Designing a minibinder against a DUF1566 domain protein

The target is a DUF1566 domain-containing protein from Pseudomonadota, possibly a single domain of a longer chain.

Target sequence: MKKSIYGLLITTLLLSNSVVAECRYQHSEQASEKRFTINEGQIFDAKTNLTWQRCSLGTHWSSAESCTGKVEYLSLREAKERAALFSDGWRLPNIEELFSLLDMDCTKPSINTKYFPDLVESVEGSPYWSSTEVSDLPILFYFIDFWNGNADGHTEGFHLAVRLVKSS

Its site spans helix, strand and loop, and the binder is a small helical protein of 69 residues.

Starting binder sequence: MASEEEILREVYKKAKEEGVPPGFSERTLRELAEVMKKMSEEERAEAIKIIIKTFKEHNKKFDEARRRQ

Predicted structure:
């Protein structure tokens, strides 16, 4: 008739502590080792001759803990002002530079998280500002959503993440 | 003044007529539609032509870039 109630279901809450991209191929890893050079908090990309900050604005690199802190979401104007505080040629990327970081061998996020470990999914994906106006629609500026792997546009008042770049 | 939904339908209709996939997300197109709500019918028609042209440019730019990865 009634089943025994002796069977207590103990549910252990397992929290995922990090987001790791699912990359399809070990060949992708070997190609990445030829492409990217890690210099502490900076990544040199031999394919583009660009150097990237490894951590998005609001987070900071440490050898012990990788990128720590909280990713900041800034309007485009705020992003430009923040970038201007950096010396040594750091700036916002243009859309072509930012797009070059998309990795079609990886999904959710579509970037190699070994080299860029600070990607966080939000309700709106993982959107990052570029400095590039959308031609003929200059109310919009291009951004990359690294979670879903696409380019899109927003008006400059939206608050997005920022990854700085410099020419090497 | 046209509604946001009416404007979106006009954009998608024109894109379909020209065989052009939308280059931006619906969220972004709603941002544009909000600006366009105050336009006259003639101004909206011209703005939609510009949007479709921009879809073509976006698709060309990023489809080629994806293929080269």
């Amino acid at each position: 008739m009634k089943k025994s109630i002796y069977g207590l279901l103990i549910t252990t809450l397992l929290l995922s502590n990090s987001v790791v991209a699912e990359c399809r191929y070990q060949h992708s890893e070997q190609a990445s080792e030829k492409r990217f050079t890690i210099n502490e908090g900076q990544i040199f990309d031999a394919k583009t001759n660009l150097t990237w900050q490894r951590c998005s604005l609001g987070t900071h690199w440490s050898s012990a803990e990788s990128c720590t802190g909280k990713v900041e979401y800034l309007s485009l104007r705020e992003a430009k002002e923040r970038a201007a505080l950096f010396s040594d040629g750091w700036r916002l990327p243009n859309i072509e530079e930012l797009f070059s970081l998309l990795d079609m061998d990886c999904t959710k996020p579509s970037i190699n998280t070994k080299y860029f470990p600070d990607l966080v999914e939000s309700v709106e994906g993982s959107p990052y500002w570029s400095s590039t106006e959308v031609s003929d629609l200059p109310i919009l500026f291009y951004f990359i959503d690294f979670w879903n792997g696409n380019a899109d546009g927003h008006t400059e008042g939206f608050h997005l993440a920022v990854r700085l770049v410099k020419s090497s | 003044m046209a509604s946001e939904e009416e404007i979106l339908r006009e954009v998608y209709k024109k894109a379909k007529e020209e065989g052009v996939p939308p280059g931006f997300s619906e969220r972004t197109l709603r941002e544009l539609a909000e600006v366009m709500k105050k336009m006259s019918e003639e101004e909206r028609a011209e703005a939609i032509k510009i949007i479709i042209k921009t879809f073509k440019e976006h698709n060309k730019k990023f489809d080629e870039a994806r293929r080269r990865q």

The target presents Ile95, Glu96 and Phe99 on a helix, Tyr142 and Asn150 to His154 on strands, and Glu124, Val134, Asp136, Leu137 and Leu140 on loops. The binder meets these with its second and third helices and the loop holding Phe24 and Ser25. Residues numbered above 69 always belong to the target.

Every structure and outcome here comes from prediction, with no binding ever measured. Each trial alters the working design, the best one so far.

1. Q: What does R27Q+I51V do, with one change in each contacting helix? A: It is predicted to be tolerated, with no gain, and is not kept. The binder's Gln27 still touches His154 but loses the salt bridge arginine makes with Glu124, while Val51 reaches Leu137 as isoleucine does. That exposed charge pair seems dispensable, at least in this combination.

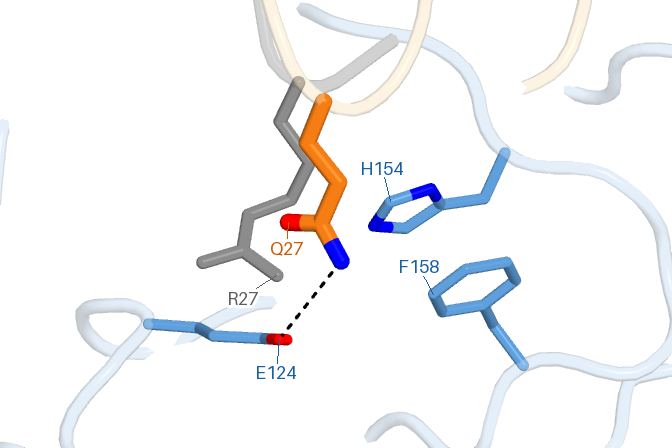
R27Q near the target's Glu124, His154 and Phe158, with the old side chain gray, the new one orange and target residues blue. Here and below, any dashes link polar atoms that lie close in one sampled model; a bond that most other predictions lack is treated as absent in the text.

2. Q: How does T54Y+H58M fare in the third helix? A: It ranks far worse. The binder's Thr54 rests on Leu137 and His58 on Ala151, but the variant has no reliable placement on the target. Tyrosine may be too bulky for a threonine's space, though either change could be responsible.

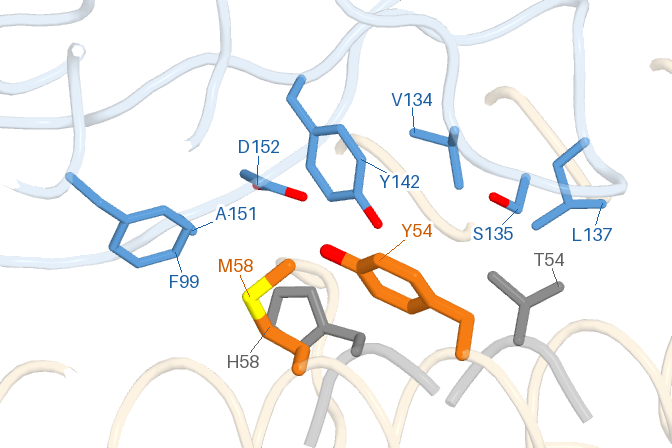
T54Y+H58M among the target's Phe99, Leu137, Tyr142 and Ala151.

3. Q: What follows from E31Q+F62L? A: Predicted affinity is much lower, and the binding arrangement becomes uncertain. In the working design, Glu31 hydrogen-bonds to His154 and the Thr155 backbone, while Phe62 nestles among Ile95, Phe99, Tyr142 and Ala151. The variant removes both a charge and an aromatic ring, so the blame cannot be divided.

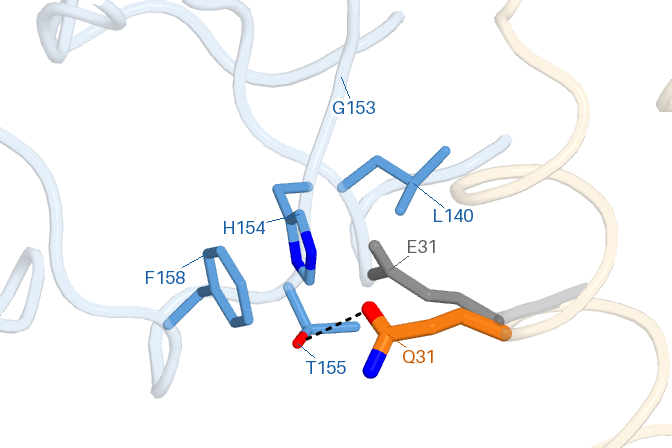
E31Q beside the target's His154, Thr155 and Phe158.

4. Q: And E31N+F62L, with a shorter amide? A: This also ranks far worse, again without a dependable model of the complex. The shared loss of the binder's Phe62 is a natural suspect, since leucine would fill less of that hydrophobic patch. However, both variants also give up Glu31.

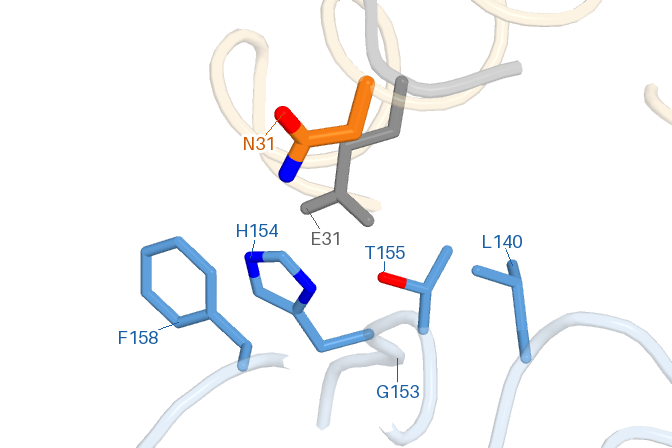
E31N beside the target's His154, Thr155 and Phe158.

5. Q: What does F24I do in the binder's loop? A: It ranks worse. Phe24 lies against Val134, Leu140, Tyr142 and Asp152, whereas isoleucine only grazes this surface and loses Tyr142. Hydrophobicity alone appears insufficient without the ring's reach and flat shape.

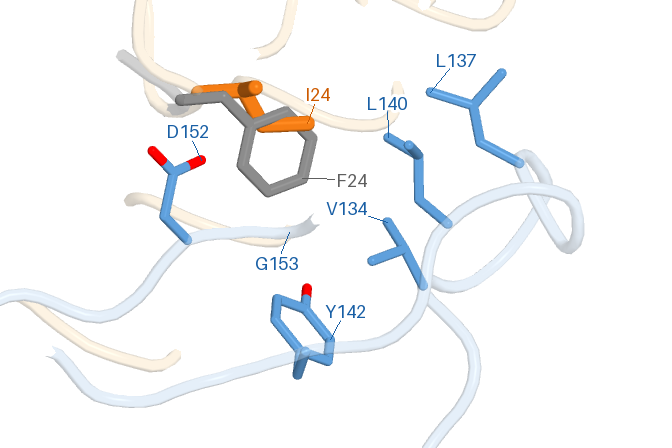
F24I among the target's Val134, Leu140, Tyr142 and Asp152.

6. Q: What comes of the charge reversal E57K in the third helix? A: Predicted affinity is higher, and the working design takes on Lys57. The original glutamate sits close to the target's Asp136, negative against negative. Lysine forms a salt bridge there, so the gain plausibly comes from turning repulsion into attraction.

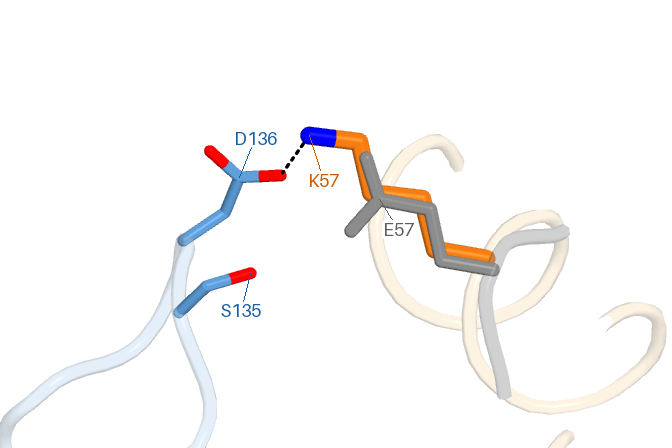
E57K next to the target's Ser135 and Asp136.

7. Q: How does T28S, in the second helix, compare? A: It ranks about level, so Thr28 stays. Serine keeps the hydrogen bonds to Asp152 and the Gly153 backbone but loses the packing against Leu140 and Gly153. Elsewhere, the binder's Glu31 touches Thr155 and Arg66 bonds to the Gly149 backbone. The hydroxyl appears to matter more than the methyl.

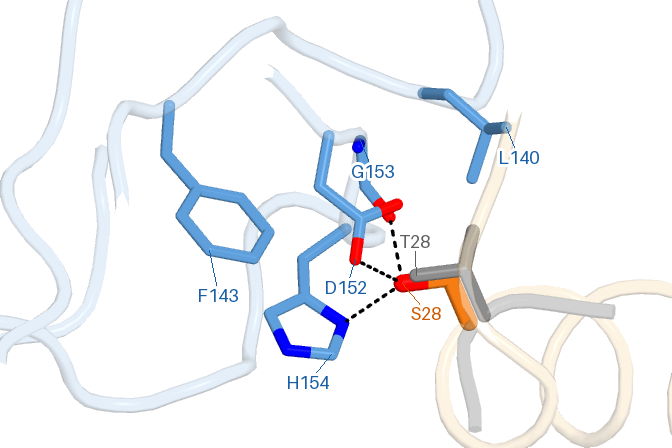
T28S near the target's Leu140, Asp152 and Gly153.

8. Q: What is the effect of L32K+R66F? A: The pair is predicted to be severely damaging, leaving no trustworthy docked position. The binder's Leu32 normally meets Leu140, and Arg66, in the third helix, lies on Phe99. A charge against the greasy Leu140 could be costly, but neither change is tested alone.

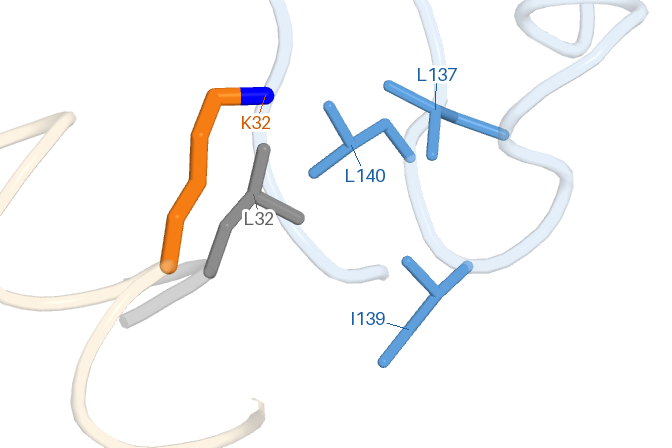
L32K, overlaid on the earlier design's pose, near the target's Leu137, Ile139 and Leu140.

9. Q: What about a larger ring in the loop, F24W? A: Predicted affinity is lower. Tryptophan keeps phenylalanine's partners and adds Gly153. The binder's Leu32 now reaches Leu137, and His58 and Gln69 gain hydrogen bonds to the target backbone, but Ile50 and Ile51 lose their hold on the Asp136–Leu137 loop. The extra bulk may shift the binder at that loop's expense.

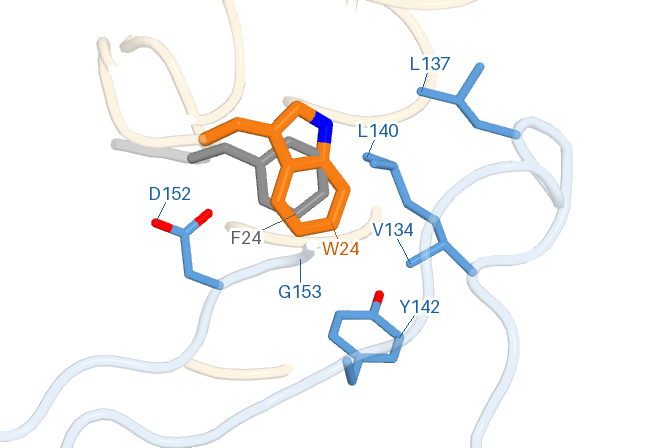
F24W among the target's Val134, Leu140, Tyr142, Asp152 and Gly153.

10. Q: And an acid at the same position, F24E? A: It ranks far worse, and no convincing complex emerges. Glutamate would bring a negative charge to hydrophobic Val134 and Leu140, right beside Asp152. With isoleucine and tryptophan also behind, this spot seems to call for a nonpolar side chain of phenylalanine's size and shape.

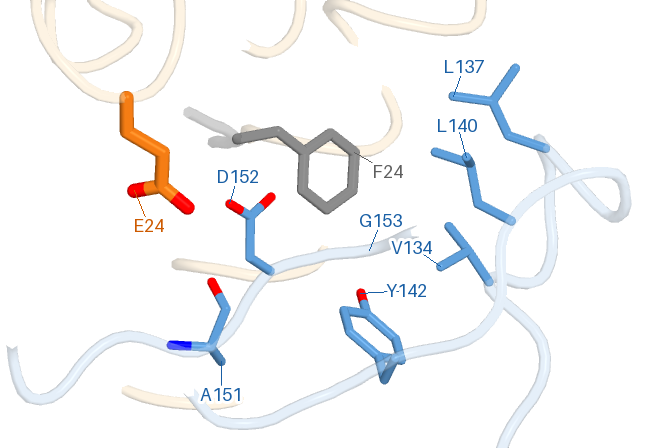
F24E, overlaid on the earlier design's pose, near the target's Val134, Leu140, Tyr142 and Asp152.

11. Q: What happens with K57F in the third helix? A: Predicted affinity falls sharply. The salt bridge to Asp136 disappears and the new ring merely brushes Tyr142, while Arg66 picks up the Gly149 backbone. Lysine appears to suit this acidic neighbor best, though the lost bridge may not explain so large a drop.

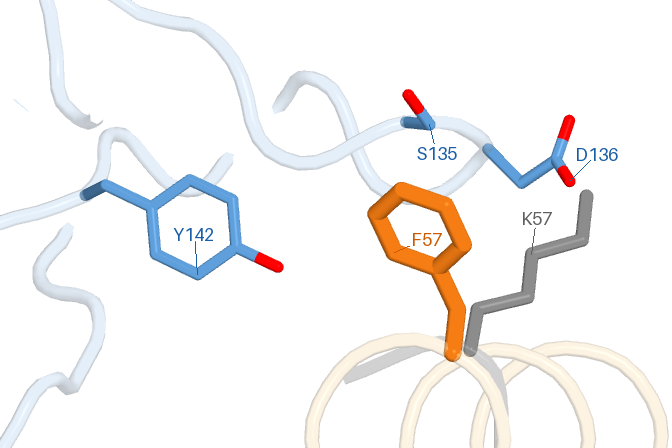
K57F near the target's Ser135, Asp136 and Tyr142.

12. Q: How does E31F rank on its own? A: It is predicted to be tolerated, and the working design is unchanged. Phenylalanine trades the hydrogen bonds with His154 and Thr155 for packing on those residues and Ile139. The binder also loses contacts from Thr28 to Gly153 and Ile51 to Leu137. Glu31 thus looks replaceable, which points toward F62L in trials 3 and 4.

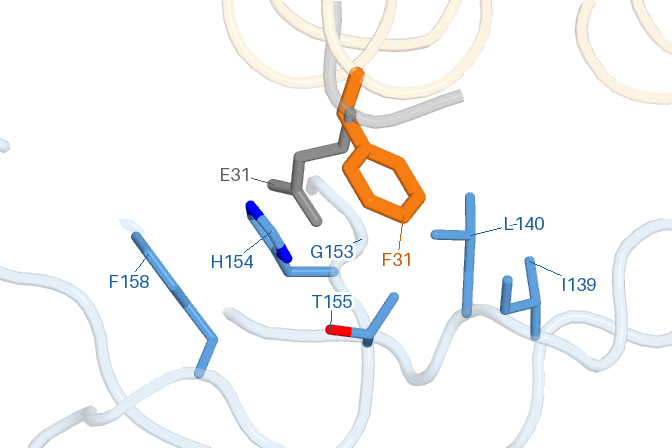
E31F near the target's Ile139, His154, Thr155 and Phe158.

13. Q: What does F62I do, late in the third helix? A: It is predicted to be highly damaging. Isoleucine retains Phe99 but loses Ile95, Tyr142 and Ala151, and a new contact between the binder's His58 and Tyr142 does not make up for it. The ring probably serves as an anchor spanning the target's helix and strands, consistent with both F62L results.

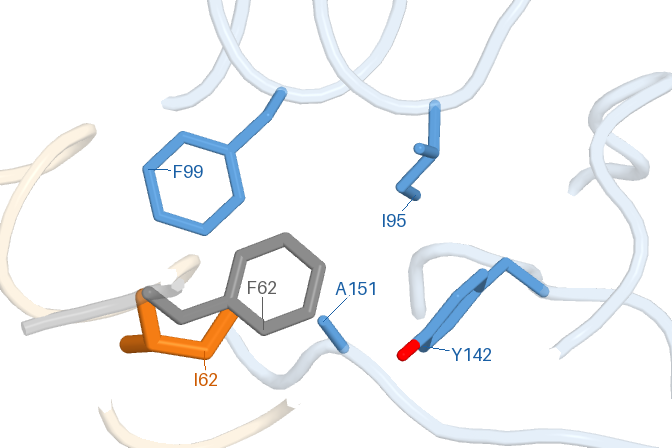
F62I among the target's Ile95, Phe99, Tyr142 and Ala151.

14. Q: Where does E31I leave the second helix? A: The design ranks better, and Ile31 joins Lys57 in the working design. Isoleucine simply rests on His154, giving up glutamate's hydrogen bonds and its Phe158 contact. Elsewhere, Arg66 bonds to the Gly149 backbone and Phe24 slips off Leu140. A compact nonpolar group may be cheaper to bury than a charge and fit more easily than phenylalanine, but the contacts alone do not explain the gain.

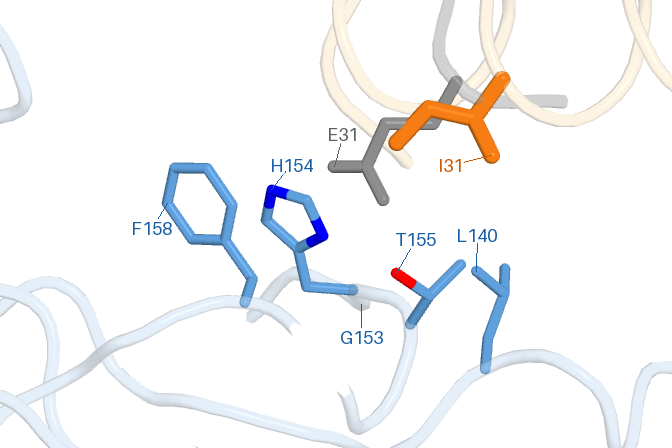
E31I beside the target's His154, Thr155 and Phe158.

15. Q: What results from V35L+K53D? A: The ranking hardly moves, and neither change is kept. In the second helix, Leu35 only skims Ile139, as valine does. In the third, Asp53 loses lysine's salt bridge to Asp136 and finds no lasting partner. Perhaps the binder's Lys57 is enough to satisfy that aspartate.

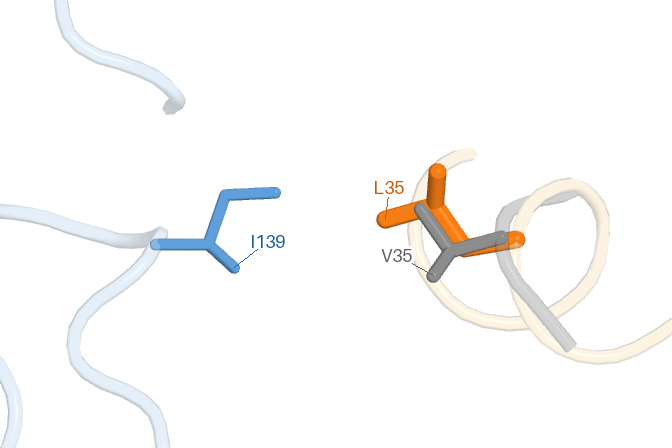
V35L beside the target's Ile139.

16. Q: How do the adjacent changes K53Y+T54W fare? A: They rank far worse, with the binder's placement left unresolved. Large rings replace the lysine paired with Asp136 and the threonine touching Leu137. Since trial 15 tolerates losing Lys53 and trial 2 also enlarges position 54, crowding at 54 is a reasonable, though unproven, explanation.

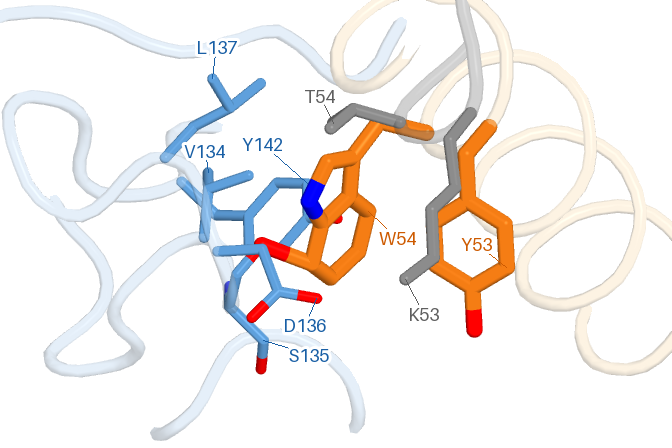
K53Y+T54W near the target's Val134, Ser135, Asp136, Leu137 and Tyr142.

17. Q: What does T28M+S40T bring? A: Predicted affinity is lower. The binder's Met28 still packs against Leu140 and Gly153 but loses the hydrogen bonds to Asp152 and the Gly153 backbone. Position 40, in a loop, has no stable target contact with either residue. Given that Ser28 is tolerated, the missing hydroxyl is the likelier cause.

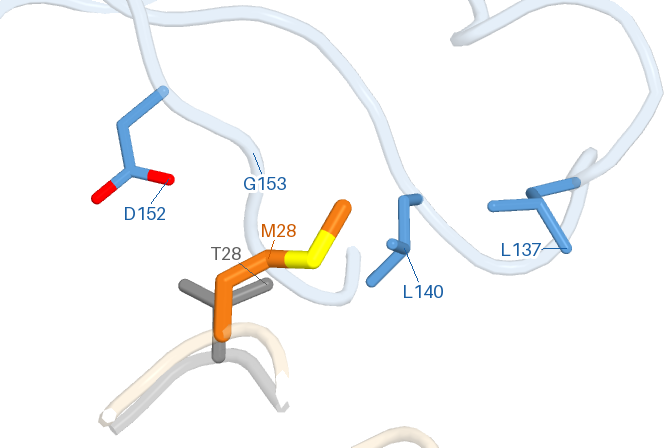
T28M near the target's Leu140, Asp152 and Gly153.

18. Q: What is the outcome of S25T+A65L, in the loop and third helix? A: The pair is predicted to be advantageous, and both enter the working design. The binder's Thr25 preserves serine's backbone and side-chain hydrogen bonds to Asp152 and adds packing there. Leu65 keeps alanine's contact with Phe99 and extends to Glu96, while Arg66 loses its bond to Gly149. Either change, or both, may help by filling spare room.

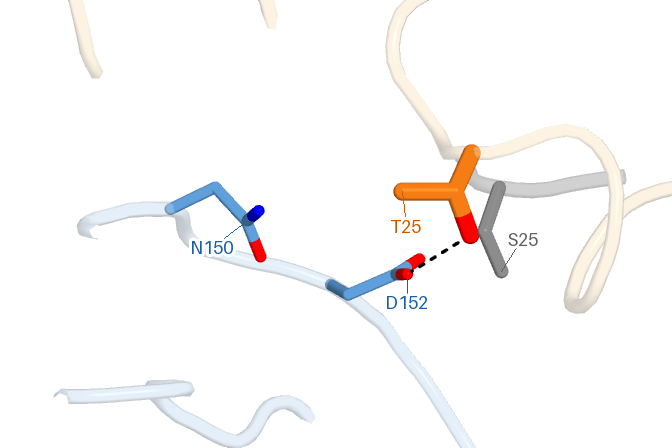
S25T next to the target's Asn150 and Asp152.

19. Q: What does I50T do in the third helix? A: It is predicted to be neutral, so Ile50 remains. Threonine still touches Asp136 but no longer reaches Leu137. The loss may matter little because the binder's Ile51 and Thr54 also cover that leucine.

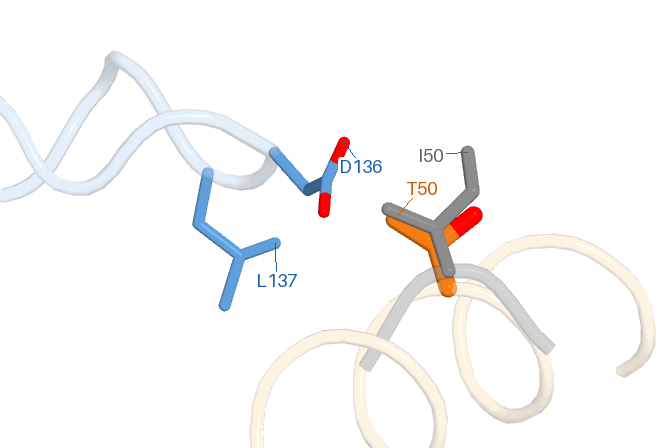
I50T beside the target's Asp136 and Leu137.

The best design overall is that of trial 18, carrying S25T+E31I+E57K+A65L. It ranks far better than the starting binder, and its interface is predicted with confidence.

Final binder sequence: MASEEEILREVYKKAKEEGVPPGFTERTLRILAEVMKKMSEEERAEAIKIIIKTFKKHNKKFDELRRRQ

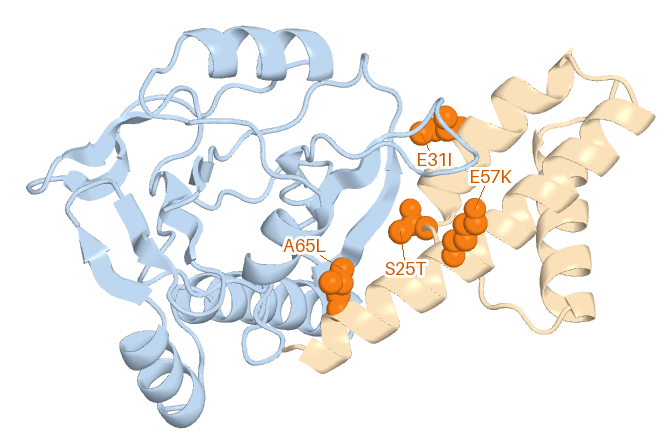
The whole final complex, with the target pale blue, the binder pale orange and side chains that differ from the start as orange spheres.

What does this target want from a binder? The predictions favor two phenylalanine anchors: binder position 24 against Val134, Tyr142 and Asp152, and position 62 against Ile95, Phe99, Tyr142 and Ala151. They favor small hydroxyl side chains at 25 and 28 to hydrogen-bond with the Asp152–Gly153 strand, lysine at 57 facing Asp136, and a compact hydrophobic residue at 31 on His154. Leucine at 65 over Phe99 is favored too, though only tested together with Thr25. Positions 27, 35, 50, 51 and 53 appear more forgiving.

The predictions argue against resizing either anchor, putting an acid at 24, or placing an acid or an aromatic ring at 57. On the weaker evidence of paired changes, they also discourage removing the hydroxyl at 28, adding bulky rings at 54, and giving up Leu32 and Arg66 together.